# Tuning a nanobody against an Amycolatopsis STAS domain-containing protein

Target sequence: MSTFLESPPAKHHARTSPGRPPATGTASVRSPDPGGSLRLTVIRPDPATAVIEVGGELVAATAPRLAHLLGPRLTSALRTVVIDLSAVTSLDTIGLGVLVHAWHQAAVTGRALKLVTGPGGVKRALENAGLDTRA

Starting nanobody: EVQLVESGGGLVQPGGSLRLSCAASGFTFSDYNMAWFRQAPGKEREFVAESYDSEIIDYGASVVGRFTMSRDDSKNTVYLQMNSLRAEDTAVYYCAATPKNKEDYAEPYWGQGTLVTVSS

The target site combines helical residues (H68, P72, R73, T75, T109), strand residue V42 and loop residues (R44, P47, S76 to R79, R111). Its arginines sit among nonpolar and hydrogen-bonding groups. Numbering runs sequentially along each chain, without an antibody scheme.

All structures and binding effects here, however plausible, are computed rather than measured. Each candidate is compared with the parent sequence, meaning the best design so far.

## N101S

Problem: In the binder's CDR3, N101 hydrogen-bonds to target T75, both between backbones and through a second link. In the model, does N101S tighten or loosen the complex?

Solution: It loosens the modelled complex and is dropped. No reliable pose emerges, but serine may be too short to keep a bond that helps this parent sequence.

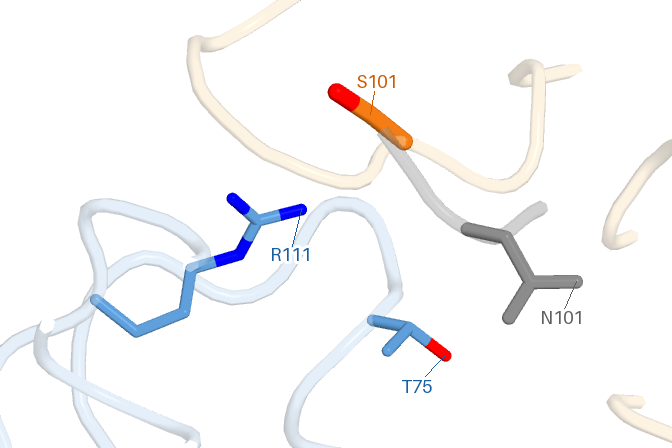
N101S on the parent's pose, with the old side chain gray, the new one orange, and target T75 and R111 blue. Each close-up shows one of several predicted models, with close polar atoms joined by dashes; some don't hold up in repeat predictions, and the text doesn't count them.

## Y52M+D58I

Problem: In CDR2, Y52 hydrogen-bonds to target R44 and rests against P72, R73 and S76. Binder D58 forms salt bridges with R44 and R73. Does binding get worse or better with Y52M+D58I?

Solution: Far worse, the prediction says, with no dependable pose. An aromatic ring and a negative charge disappear together, so neither loss can be singled out.

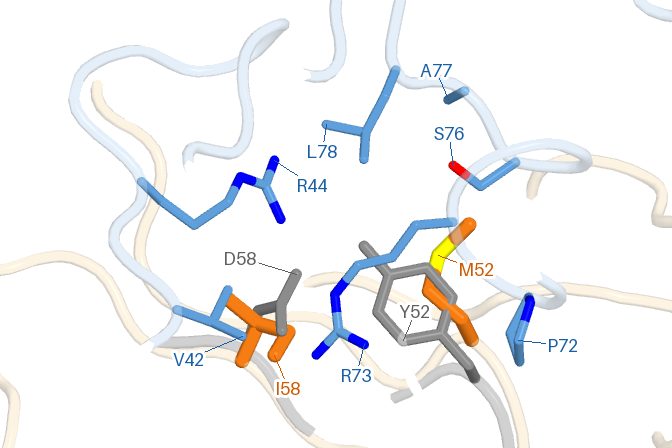
Y52M+D58I on the parent's pose, near target R44, P72, R73 and S76.

## T98I

Problem: T98 in CDR3 lies against target A77. Estimate whether T98I improves, impairs or maintains binding.

Solution: It impairs predicted binding and leaves the placement uncertain. The larger isoleucine may fit poorly beside A77.

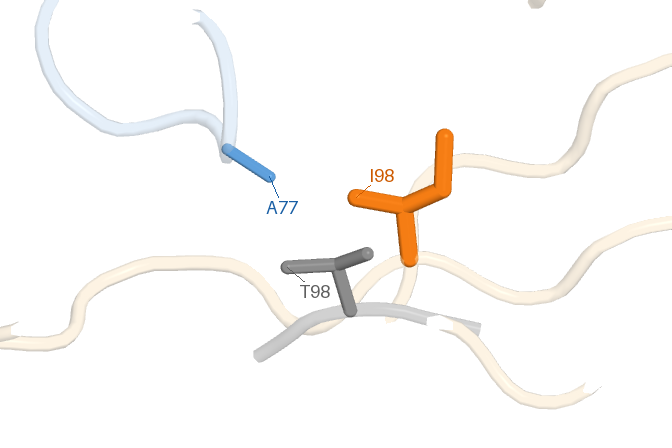
T98I beside target A77.

## D58T

Problem: D58 in CDR2 pairs with target R44 and R73. Does D58T tighten or loosen the modelled complex?

Solution: It greatly loosens the modelled complex, and no convincing pose appears. Neutral threonine cannot form salt bridges, which suggests that these arginines need an acidic partner.

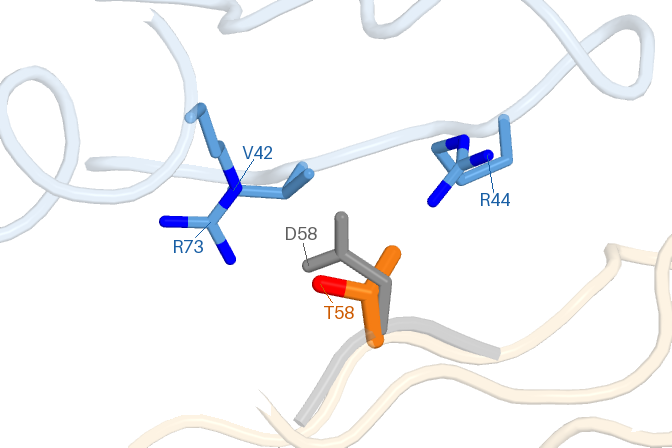
D58T on the parent's pose, with target V42, R44 and R73.

## I56N

Problem: I56 in CDR2 leans on target H68. Is binding worse or better with I56N?

Solution: Better, by prediction, and I56N enters the parent sequence. N56 hydrogen-bonds to target H68, including its backbone, and to R73, while nestling against P72 and R73. An amide probably suits these polar groups better than a hydrocarbon does. The pose also shifts: binder E55 gains a hydrogen bond to H68, while binder T98 and Y105 lose their packing against target A77.

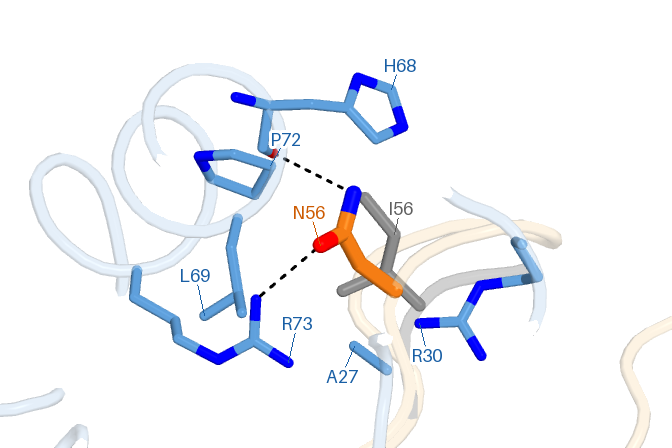
I56N with target H68, L69, P72 and R73.

## Y52P

Problem: Y52 in CDR2 bonds to target R44 and covers P72, R73 and S76. Estimate whether Y52P improves, impairs or maintains binding.

Solution: It is expected to impair binding severely. The model settles on no pose; proline removes the aromatic surface and may also distort the loop.

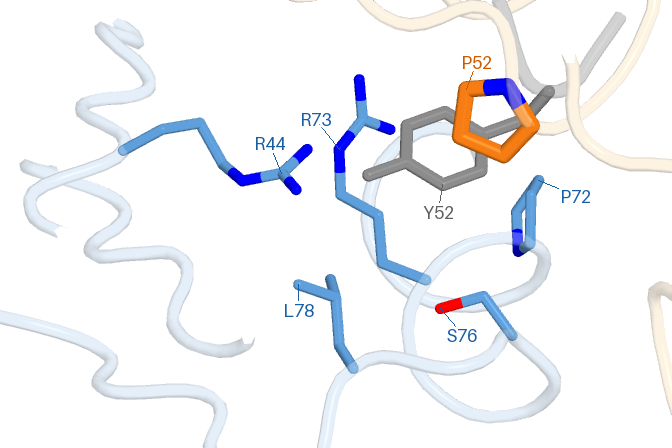
Y52P on the parent's pose, facing target R44, P72, R73 and S76.

## Y52L+E55D

Problem: Y52 contacts target R44, P72, R73 and S76. Its CDR2 neighbor E55 touches target R30 and hydrogen-bonds to H68. Does Y52L+E55D tighten or loosen the complex?

Solution: The computed complex is far looser, with no trustworthy geometry. The missing ring, the shorter acid or both could be responsible.

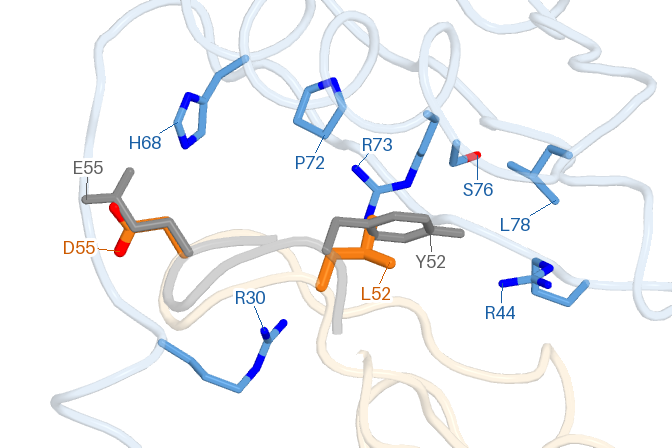
Y52L+E55D with target R30, R44, H68, P72 and R73.

## N33M

Problem: N33 in CDR1 only grazes target S76 and A77. Does binding get worse or better with N33M?

Solution: Much worse in the model, which finds no secure pose. The faint original contacts do not explain so large an effect, though methionine might crowd the target loop.

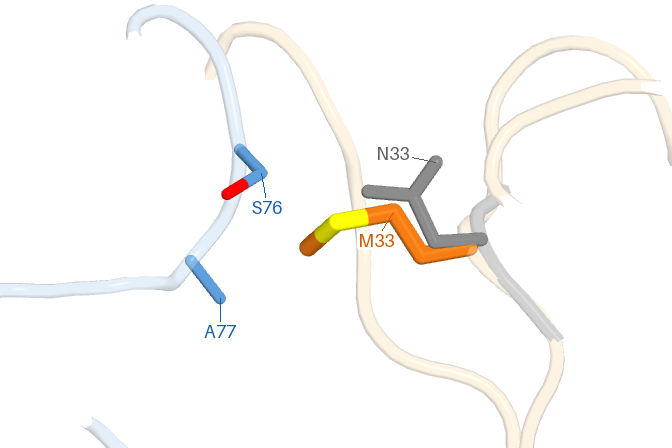
N33M on the parent's pose, beside target S76 and A77.

## Y105W

Problem: Y105 in CDR3 rests on target R79. Estimate whether Y105W improves, impairs or maintains binding.

Solution: It improves predicted binding and joins I56N in the parent sequence. W105 contacts both R79 and A77 of the target, plausibly because its larger ring system spans more of the loop.

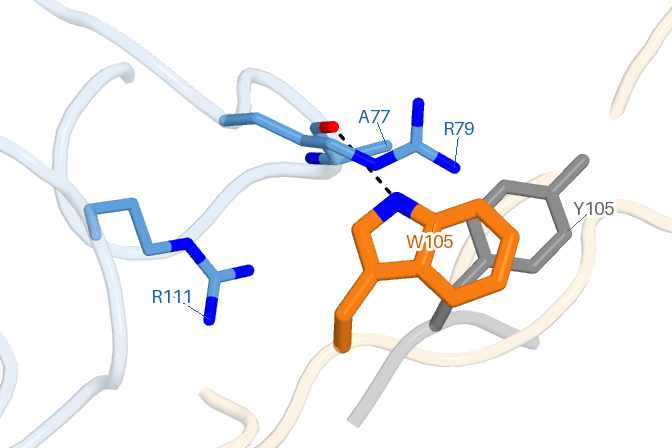
Y105W with target A77, R79 and R111.

## Y52V

Problem: Y52 in CDR2 still meets target R44, P72, R73 and S76. Does Y52V tighten or loosen the complex?

Solution: It loosens the modelled complex sharply, leaving the pose unresolved. Valine is nonpolar but probably too small to replace the ring.

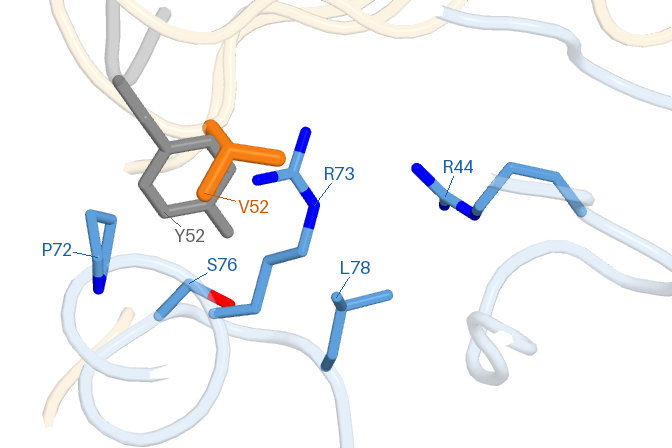
Y52V facing target R44, P72, R73 and S76.

## N56S+D58G

Problem: In CDR2, N56 hydrogen-bonds to target H68 and R73, while binder D58 bridges R44 and R73. Is binding worse or better with N56S+D58G?

Solution: It is predicted to be far worse, without a reliable pose. Given D58T, losing the charge may be enough; serine's share is unknown.

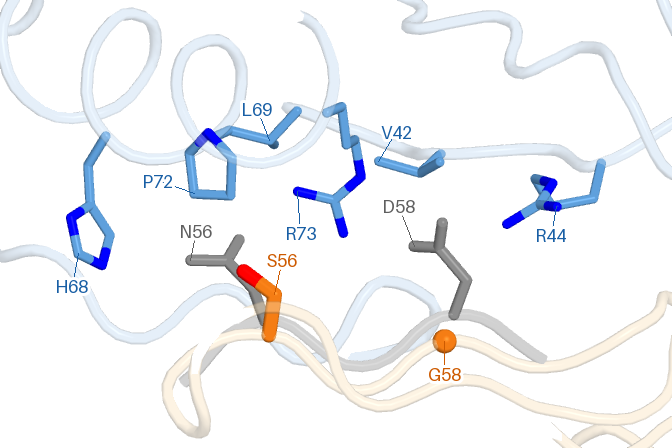
N56S+D58G on the parent's pose, with target R44, H68 and R73.

## E55G+D58G

Problem: In CDR2, E55 hydrogen-bonds to target H68, and D58 pairs with target R44 and R73. Estimate whether E55G+D58G improves, impairs or maintains binding.

Solution: It strongly impairs computed binding, and the candidate cannot be placed with confidence. Lost charge is again a likely cause, and two glycines may make the loop floppier.

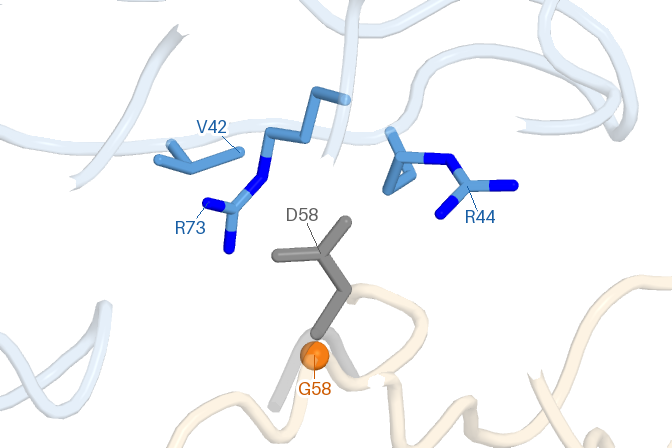
D58G on the parent's pose, near target V42, R44 and R73.

## Y52F+N101S

Problem: Y52 in CDR2 bonds to target R44 and covers P72, R73 and S76; N101 in CDR3 bonds to target T75. Does Y52F+N101S tighten or loosen the complex?

Solution: It tightens the modelled complex, and both substitutions enter the parent sequence. In a shifted pose, F52 loses the R44 bond, keeps the other contacts and adds target L78, while S101 merely brushes T75. The ring thus seems more important than tyrosine's hydroxyl. N101S alone fared worse in an earlier parent sequence, but Y52F is untested alone, so the gain belongs to the pair.

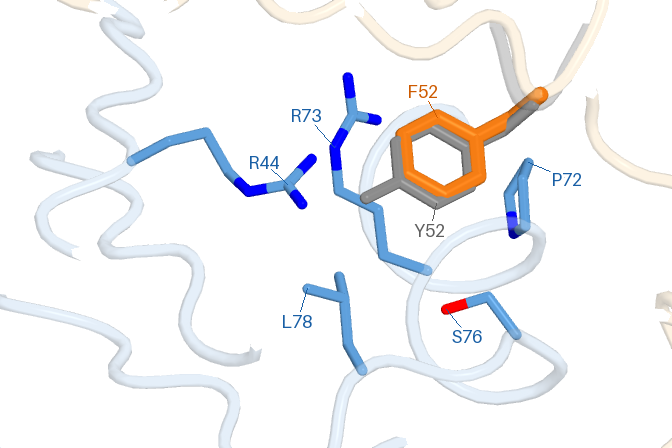
Y52F with target R44, P72, R73, S76 and L78, the old binder overlaid on the new pose.

## P99V

Problem: P99 in CDR3 lightly touches target T75, S76 and A77. Does binding get worse or better with P99V?

Solution: Worse, according to the model. V99 makes no lasting target contact, and the pose shifts, bringing binder D58 against target V42. Proline may help by holding CDR3 in shape.

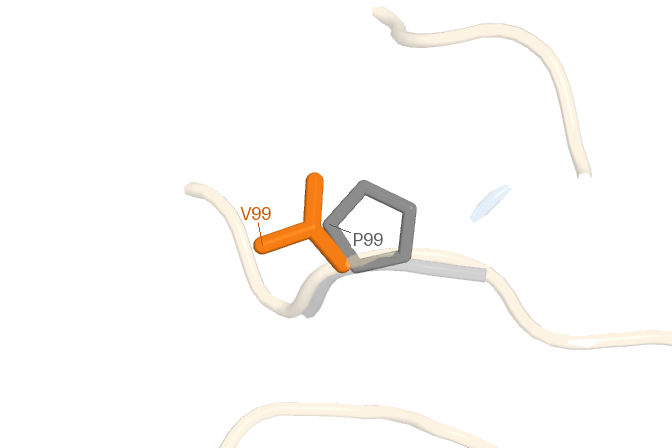
P99V, with no target residue near enough to draw.

## F52D+Y59W

Problem: In CDR2, F52 covers target P72, R73, S76 and L78, while binder Y59 skims target R44. Estimate whether F52D+Y59W improves, impairs or maintains binding.

Solution: It greatly impairs predicted binding. The nanobody docks differently, with W59 making backbone-to-backbone hydrogen bonds to target V42 and R44, and D52 scarcely reaching P72. The new bonds apparently cannot offset the lost packing, although the two substitutions are not separated.

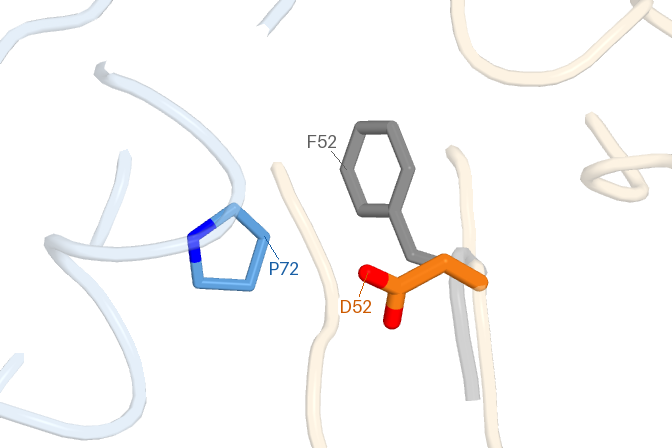
F52D near target P72, the old binder overlaid on the new pose.

## F52L

Problem: F52 in CDR2 sits against target P72, R73, S76 and L78. Does F52L tighten or loosen the complex?

Solution: The modelled complex becomes far looser and has no clear pose. Leucine is also hydrophobic, so the patch probably needs the broad, flat shape of an aromatic ring.

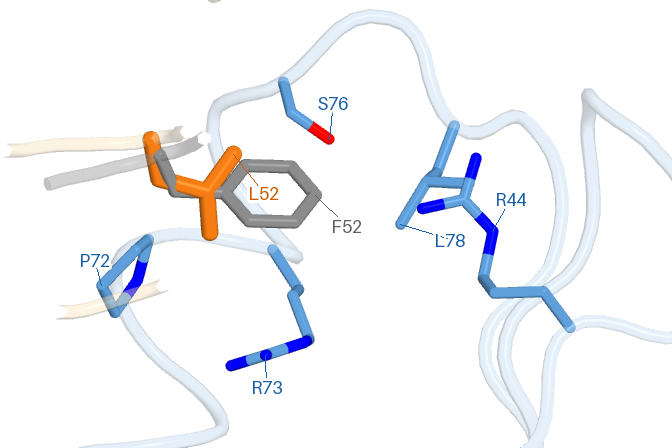
F52L on the parent's pose, facing target P72, R73, S76 and L78.

## What the target wants from a binder

The best design carries Y52F+I56N+N101S+Y105W. It is predicted to bind far better than the starting nanobody, with moderate confidence in its interface.

Final sequence: EVQLVESGGGLVQPGGSLRLSCAASGFTFSDYNMAWFRQAPGKEREFVAESFDSENIDYGASVVGRFTMSRDDSKNTVYLQMNSLRAEDTAVYYCAATPKSKEDWAEPYWGQGTLVTVSS

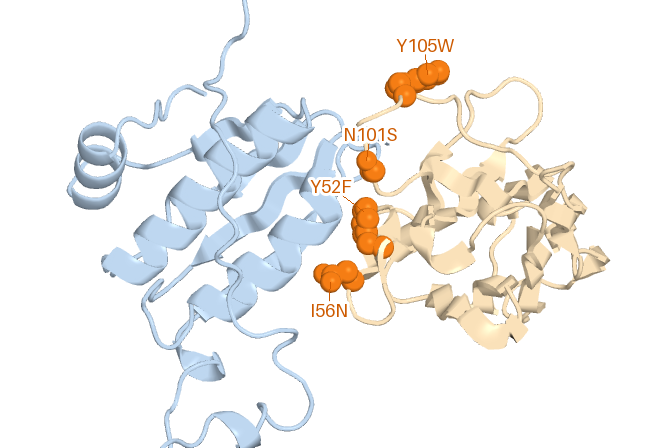
The final complex, with the target pale blue, the binder pale orange and the substituted side chains as orange spheres.

The predictions favor an interface centered on CDR2. Binder position 52 needs an aromatic ring over target P72, R73, S76 and L78. Acidic D58 pairs with target R44 and R73, and binder E50, never varied, adds a salt bridge to R44. At position 56, asparagine supplies hydrogen bonds to target H68 and R73, with binder E55 also bonding to H68.

Around this core, framework F37 and F47 contact target P47 and R44, respectively, and CDR3 residues T98 and K102 meet target A77 and T109. Tryptophan is favored over tyrosine at binder position 105, although it is not among the final pose's main contacts.

The predictions argue against nonaromatic residues at binder position 52, removing the charge at 58, and placing methionine at 33, isoleucine at 98 or valine at 99.